Design review of a minibinder against an Archangium sensor histidine kinase

The target is a HAMP domain-containing sensor histidine kinase from Archangium, possibly just one domain of it.

Target sequence: VQQNYARTPRVHESVNLADLVEDSLRINAAGLTRHQVKIQRHLADLPPMLTDKNKLLMILVNLVSNAKYAMDGVPVAERILTVKMERLPTDHVRIAVQDNGMGIAPELLTRIFQYGFTTREEGHGFGLHSSALAAQELGGLLSVHSDGPGKGATFTLEIPFHPAQETK

Starting binder sequence: QDPRDMLYLLVRDGVAVVSPNSMLSAFVARLAAGLDAEPPAPDRRLDPAREADREELIRFLRAAGFPVFPFRSAREFEDWAIREGRRQ

In silico complex, binder last:
């Protein structure tokens, strides 16, 4: 994908979401393989939708990257990344990226969206505020759930679902 | 104030959500369905584009124990995120 098209904020194109999820995993593949992360996929078979492909891909890449770094403290053989995608009854699609990593302390939940702020000294938490803004521009929301330290985290993107081939 | 520009950070019980104003009523409906009738769900379908309805949705969320951090725009949210990050 060329950089010039990524700078056009209203470029909508027909996107197969499952393929885009796979692209986000492929972009992170070297790190996921090196850290021996087991990947579990539960991706619904959905028709293509009209959306800003580059914006959506950047969100997904960031969520996968954050999940990868969150598992650095998990024993190598036990690292699991789960990606789920499903259509909701409300004409939305939900894409969830779940890790079994370090988790998020309750008192830090408001802070994870701050620029450059992280729950770790590594500084790998930047970009979640950008992902939340990108989600808002797609008409959707970004959520995170964690049961606390050591309990992993799930980041969920919900966006309106606009099938590209609704014209007859 | 254009309600389509508003967004919210909602935090409780291990969950944080950044939601556009357009999804506020759906989020309240899902939360209300999961509660044991405390506080009672709003009696009618509320439209977050209307100021009075939006205020009632926010009151319900706060009564249900959700801290709600409203932002008037994506720019205000970004300014908040950058300002607080620089305080590190």
């Amino acid at each position: 994908v060329q950089q010039n098209y990524a700078r056009t904020p209203r470029v909508h194109e027909s996107v197969n979401l499952a393929d885009l999820v796979e692209d986000s995993l492929r972009i992170n593949a070297a790190g996921l393989t090196r850290h021996q992360v087991k990947i579990q996929r539960h991706l619904a078979d959905l028709p293509p939708m009209l959306t800003d492909k580059n914006k959506l891909l950047m969100i997904l890449v960031n969520l996968v990257s954050n999940a990868k770094y969150a598992m650095d403290g998990v024993p190598v053989a036990e690292r699991i990344l789960t990606v789920k995608m499903e259509r909701l009854p409300t004409d939305h699609v939900r894409i969830a990226v779940q890790d079994n990593g370090m988790g998020i302390a309750p008192e830090l939940l408001t802070r994870i969206f701050q620029y450059g702020f992280t729950t770790r000294e590594e500084g790998h938490g930047f970009g979640l505020h950008s992902s939340a803004l990108a989600a808002q521009e797609l008409g959707g929301l970004l959520s995170v759930h964690s049961d606390g330290p050591g309990k992993g985290a799930t980041f969920t993107l919900e966006i309106p679902f606009h099938p590209a081939q609704e014209t007859k | 104030q254009d309600p389509r520009d508003m967004l919210y950070l909602l935090v409780r019980d291990g969950v944080a959500v950044v939601s556009p104003n357009s999804m506020l009523s759906a989020f309240v409906a899902r939360l209300a369905a999961g509660l044991d009738a405390e506080p009672p769900a709003p009696d009618r379908r509320l439209d977050p584009a209307r100021e009075a309805d939006r205020e009632e949705l926010i009151r319900f969320l706060r009564a249900a124990g959700f801290p709600v951090f409203p932002f008037r725009s994506a720019r205000e949210f970004e300014d908040w995120a950058i300002r607080e990050g620089r305080r590190q």

Every structure and binding outcome described here is a computed prediction, not a measurement.

Trial 1 makes the mutation A26E in the binder's first helix, where the alanine has no consistent contact with the target. The variant is predicted to bind far worse than the starting design, which remains the baseline. It has no reliable bound pose, so the contacts cannot show why this design takes the larger, charged side chain so badly.

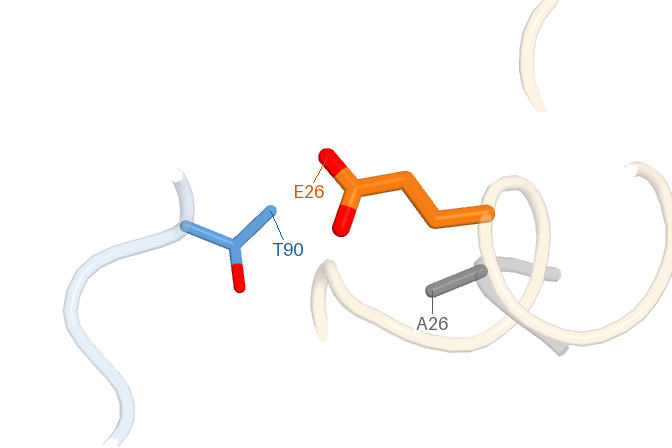
Binder mutation A26E near target T90, with the variant overlaid on the earlier pose, the old side chain in gray, the new one in orange and the target in blue. These views use one predicted model apiece and draw its polar contacts as dashes; the text counts only contacts that most of the models share.

Trial 2 tests E84R in the binder's third helix, where the glutamate rests against target Q114. Predicted binding is about the same, and the baseline stays. The arginine rests against Q114 too. Glutamine is polar but uncharged, which may be why reversing the charge beside it matters so little.

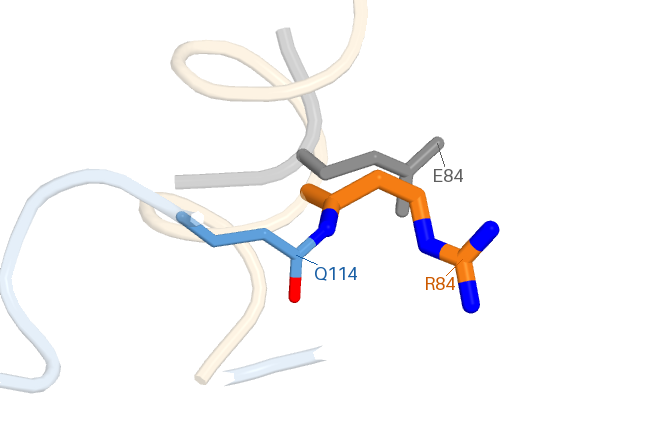
Binder mutation E84R beside target Q114.

Trial 3 introduces P67E in the binder's third strand, replacing a proline that makes no lasting target contact. This design is predicted to bind better and becomes the baseline. The glutamate also stays off the target, and binder L7 loses its contact with target Q136, so the contacts do not explain the gain. An indirect effect on the binder's fold is possible, since proline restricts the backbone and lacks the amide hydrogen used in strand pairing.

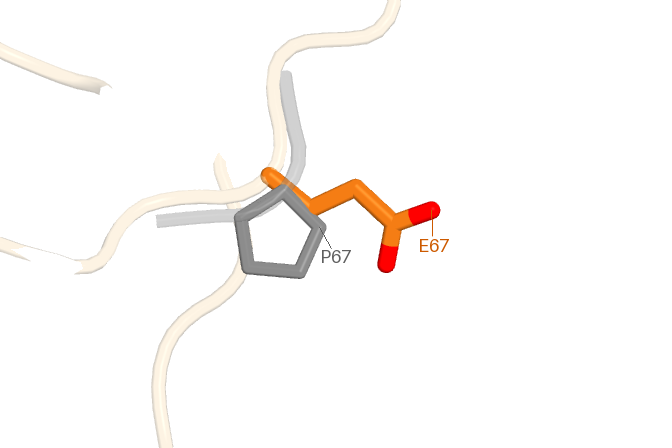
Binder mutation P67E, with no target residue close enough to draw.

Trial 4 applies E84R to the baseline that now carries P67E, with binder E84 still lying against target Q114. The variant is predicted to bind about as well as the baseline and is not kept. Arginine again preserves the Q114 contact, suggesting little charge preference here in either background.

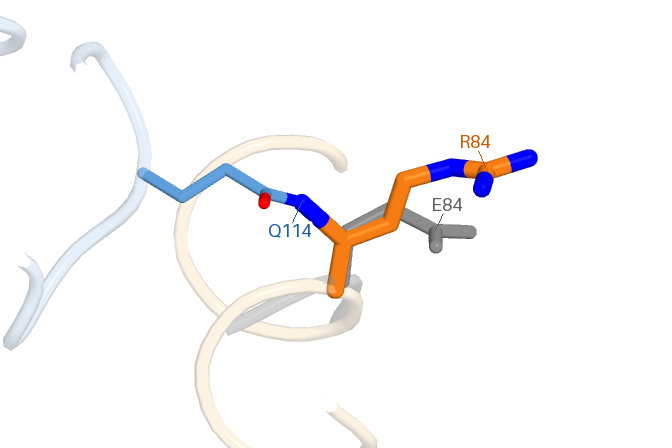
Binder mutation E84R with target Q114.

Trial 5 makes D5H in a loop near the binder's N-terminus, where the aspartate has no regular partner on the target. Predicted binding is essentially unchanged, so the baseline holds. The histidine finds no regular partner either. Elsewhere, binder L7 regains target Q136 and binder Q88 forms a hydrogen bond to target Q114, but these additions bring no evident benefit.

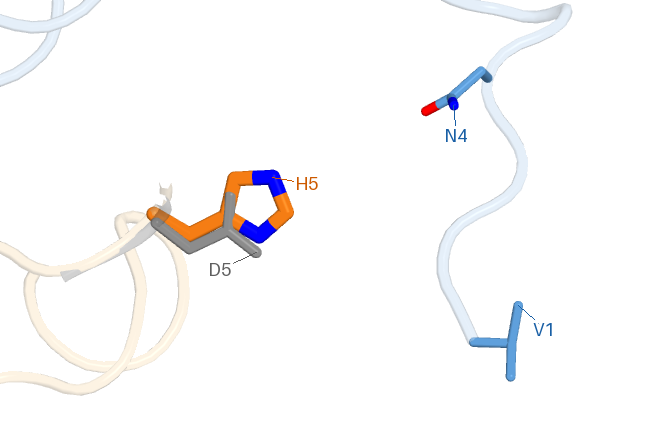
Binder mutation D5H, shown with target V1 and N4.

Trial 6 tests A81G in the binder's third helix. The alanine sits against target H129 and makes a backbone hydrogen bond with target Y115. The variant is predicted to bind neither better nor worse, and it is set aside. Glycine only grazes target Q114 and Y115, giving up both of the alanine's interactions. Binder L7 picks up target Q136, while binder A16 takes over from L9 against target F113. Either the A81 contacts contribute little or these shifts make up for them.

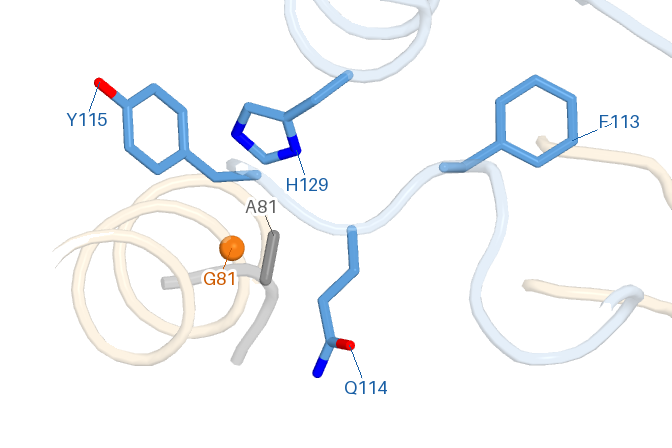
Binder mutation A81G among target F113, Q114, Y115 and H129.

Trial 7 makes P20L at the end of the binder's second strand, where the proline nestles against target G140 and L141. The result is predicted to bind worse, and the baseline is retained. Leucine contacts target Q136 instead. Binder S19 also loses target L141, and binder M23 loses target H92 and G140. The branched side chain is probably too bulky to lie close to G140, so it displaces neighboring binder residues as well.

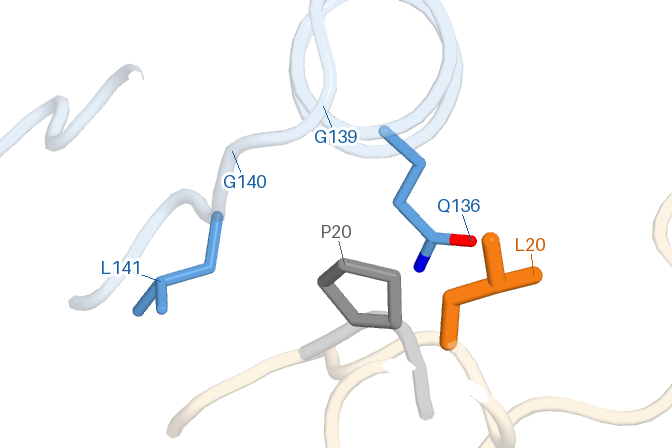
Binder mutation P20L with target Q136, G139, G140 and L141.

Trial 8 introduces S19R on the same binder strand, where the serine lies against target L141. Predicted binding is far worse, and the mutation is dropped. The arginine contacts target Q136, and the pose changes. Binder G14 loses its backbone hydrogen bond with target S146, binder V15 leaves target H145, and binder A16 leaves target L109. New contacts from binder D13 to H145, including a hydrogen bond, and from binder L7 to Q136 do not compensate. A long, charged side chain likely fits poorly beside hydrophobic L141 and disturbs the pairing of binder and target strands.

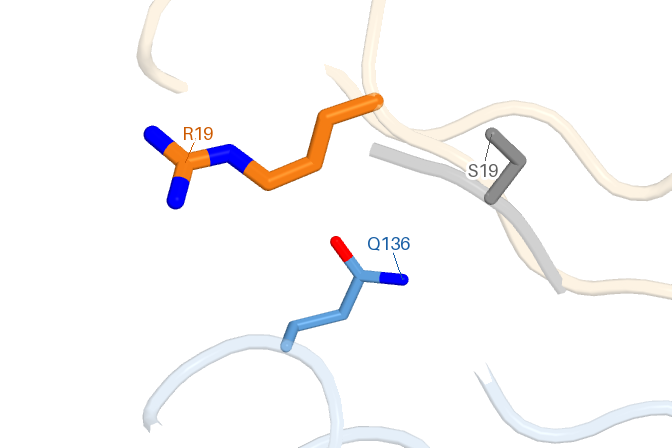
Binder mutation S19R with target Q136, the old binder overlaid on the new pose.

Trial 9 tries E84N, replacing the binder glutamate that touches target Q114. There is no appreciable change in predicted binding, and the baseline stands. The shorter, neutral asparagine still reaches Q114. With acidic, basic and neutral residues all faring alike, this position appears tolerant of polar side chains.

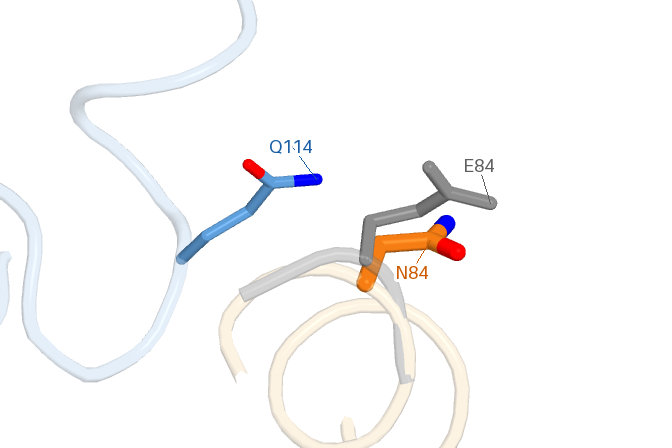
Binder mutation E84N next to target Q114.

Trial 10 makes D13K in the loop joining the binder's first two strands, where the aspartate only brushes target P106. The variant is predicted to bind far worse and is discarded. No dependable pose emerges, and losing so slight a contact does not account for that. Aspartate often stabilizes tight turns, so it may help shape the hairpin that presents the second strand to the target.

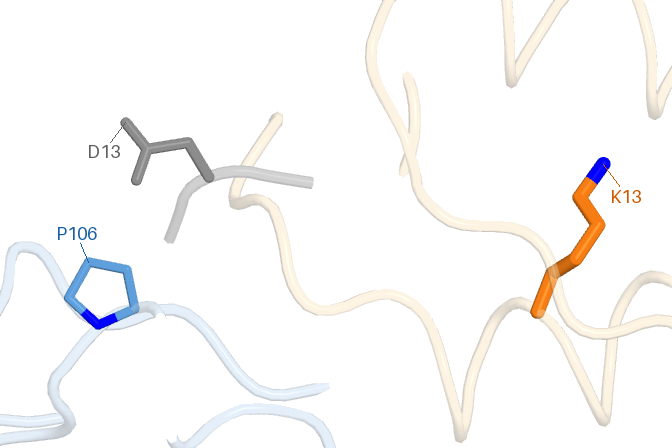
Binder mutation D13K near target P106, with the variant overlaid on the earlier pose.

Trial 11 tests R12T at the end of the binder's first strand, where the arginine makes marginal contact with target L109. This variant is predicted to bind far worse, leaving the baseline in place. Its position on the target is uncertain, and the contacts offer no explanation. Like its neighbor D13, binder R12 may matter more to the hairpin's shape than to direct contact.

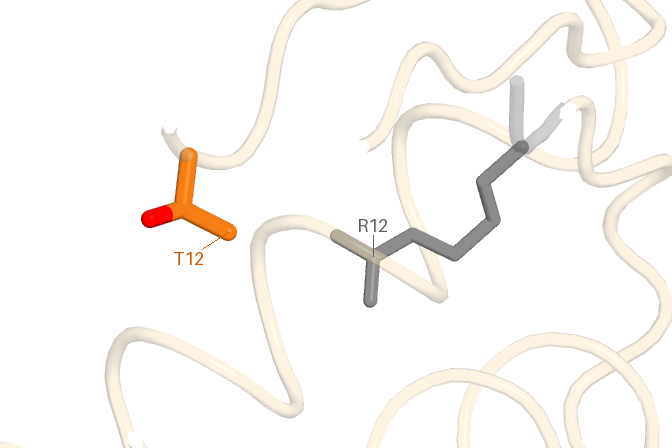
Binder mutation R12T, overlaid on the earlier pose, with no target residue near enough to draw.

Trial 12 introduces A16F in the binder's second strand. The alanine lies against target L109, and its backbone hydrogen bonds with target V144. With phenylalanine the design is predicted to bind far worse, so it is not carried forward. The complex has no trustworthy pose. Although the site is hydrophobic, the paired backbones probably leave room for a methyl group but not an aromatic ring.

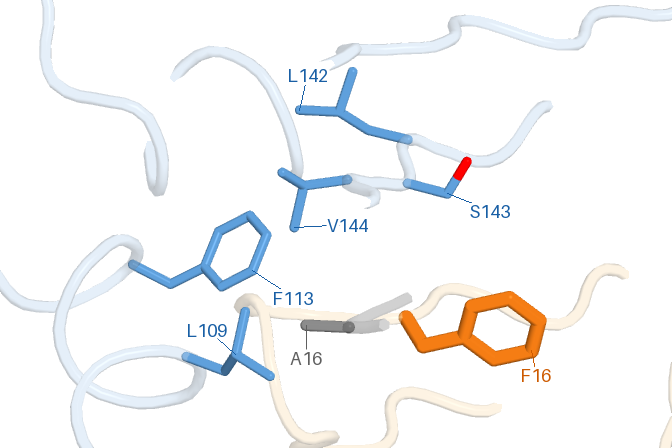
Binder mutation A16F, overlaid on the earlier pose, with target L109, F113, L142, S143 and V144.

Trial 13 makes P20A, replacing the binder proline that sits on target G140 and L141. The variant is predicted to bind better and becomes the baseline, now carrying P67E and P20A. Alanine contacts target Q136 and G139 and forms a backbone hydrogen bond with G140. Binder L7 regains Q136, while binder V11, F77 and A81 lose target L109, A132 and H129, respectively. The likely source of the gain is the backbone amide hydrogen, which proline lacks and which can extend the strand pairing. Leucine has that hydrogen too but does not make the bond, suggesting that the side chain must also be small.

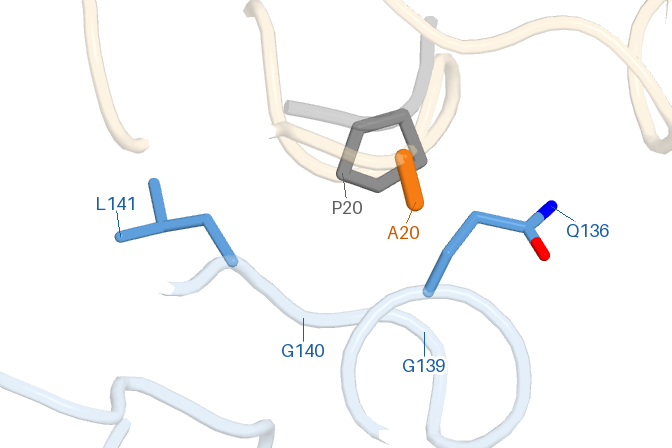
Binder mutation P20A with target Q136, G139, G140 and L141.

Trial 14 tests L7M in the binder's first strand, where the leucine touches target Q136. Predicted binding stays level, and the baseline is unchanged. Methionine keeps Q136 and also reaches target L133, while binder F77 recovers target A132. The two hydrophobic side chains seem interchangeable here, perhaps because methionine's extra reach is offset by the cost of ordering a more flexible chain.

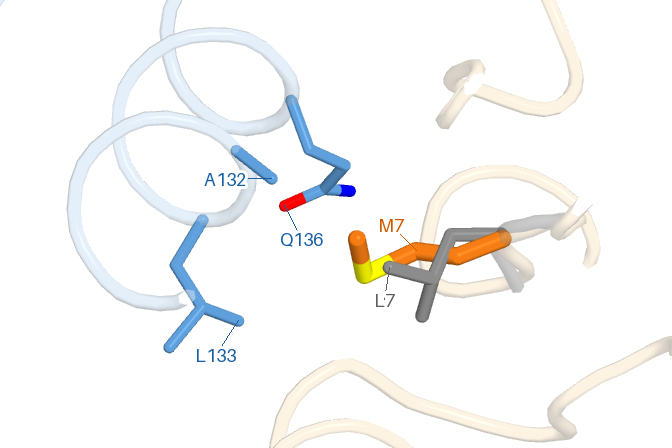
Binder mutation L7M with target A132, L133 and Q136.

Trial 15 applies A26E to the current baseline, in which binder A26 lightly touches target T90 and H92. The variant is predicted to bind about equally well and is not adopted. Glutamate lies against both residues and hydrogen bonds to T90, a gain perhaps cancelled by the cost of partly shielding its charge from water. The same mutation is predicted to be very damaging in the starting design, so its effect depends on the background. P67E and P20A may make the pose more robust, but this comparison cannot separate their roles.

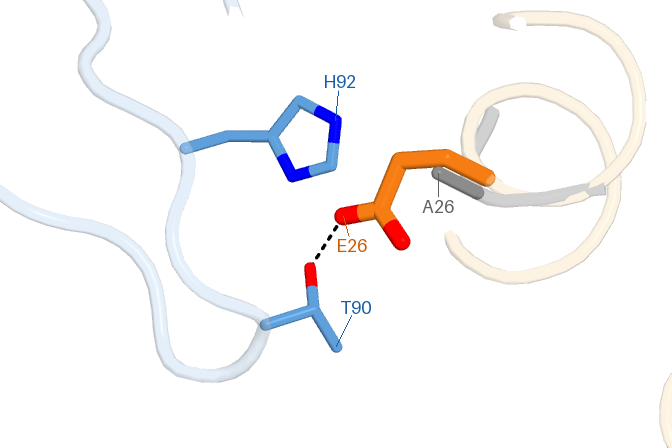
Binder mutation A26E with target T90 and H92.

Trial 16 makes I82D in the binder's third helix, where the isoleucine leans on target Y115. The prediction shows no real change in binding, and the baseline is kept. Aspartate scarcely reaches Y115, while binder A81 regains target H129. Giving up a hydrophobic contact at so little cost suggests that this spot is peripheral.

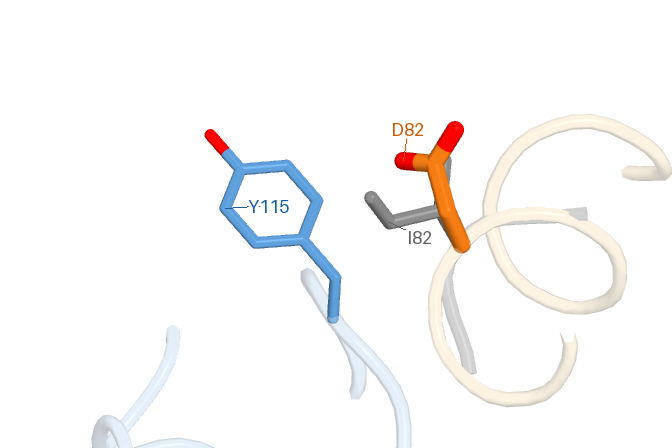
Binder mutation I82D beside target Y115.

The best design overall is the one from trial 13, carrying P20A and P67E. It is predicted to bind far better than the starting design, and its interface is modelled with confidence.

Final binder sequence: QDPRDMLYLLVRDGVAVVSANSMLSAFVARLAAGLDAEPPAPDRRLDPAREADREELIRFLRAAGFEVFPFRSAREFEDWAIREGRRQ

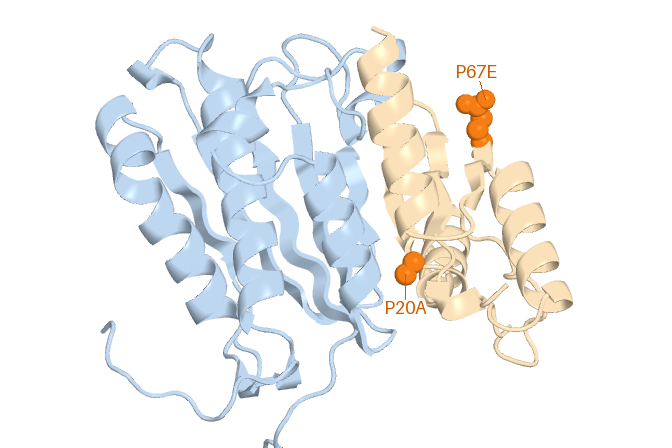
The final complex, with the target in pale blue, the binder in pale orange and the side chains that differ from the start as orange spheres.

The predictions favor a binder that pairs a strand with the target's exposed strand edge. Binder G14, A16, V18 and A20 make backbone hydrogen bonds with target S146, V144, L142 and G140, respectively. Position 16 appears to need a small side chain, position 19 does much better with serine than arginine, and position 20 favors a small residue with a free backbone amide. Binder R12 and D13 are best preserved despite their slight contacts, and glutamate is preferred to proline at position 67, away from the interface.

Around that strand, the model places hydrophobic binder residues on the target: L9 and V11 on T110, V18 on F113 and A132, V17, M23 and F27 on L141, and F77 on H129 and L133. Binder R30 forms a salt bridge with target E158, though it also lies near the like-charged target R94. These positions are not mutated in any trial, so their importance is inferred from structure alone. Binder positions 5, 7, 81, 82 and 84 tolerate the replacements tried, without predicted gain, and position 26 accepts glutamate only in the improved background. The predictions argue most strongly against adding bulk along the pairing strand or altering the turn that leads into it.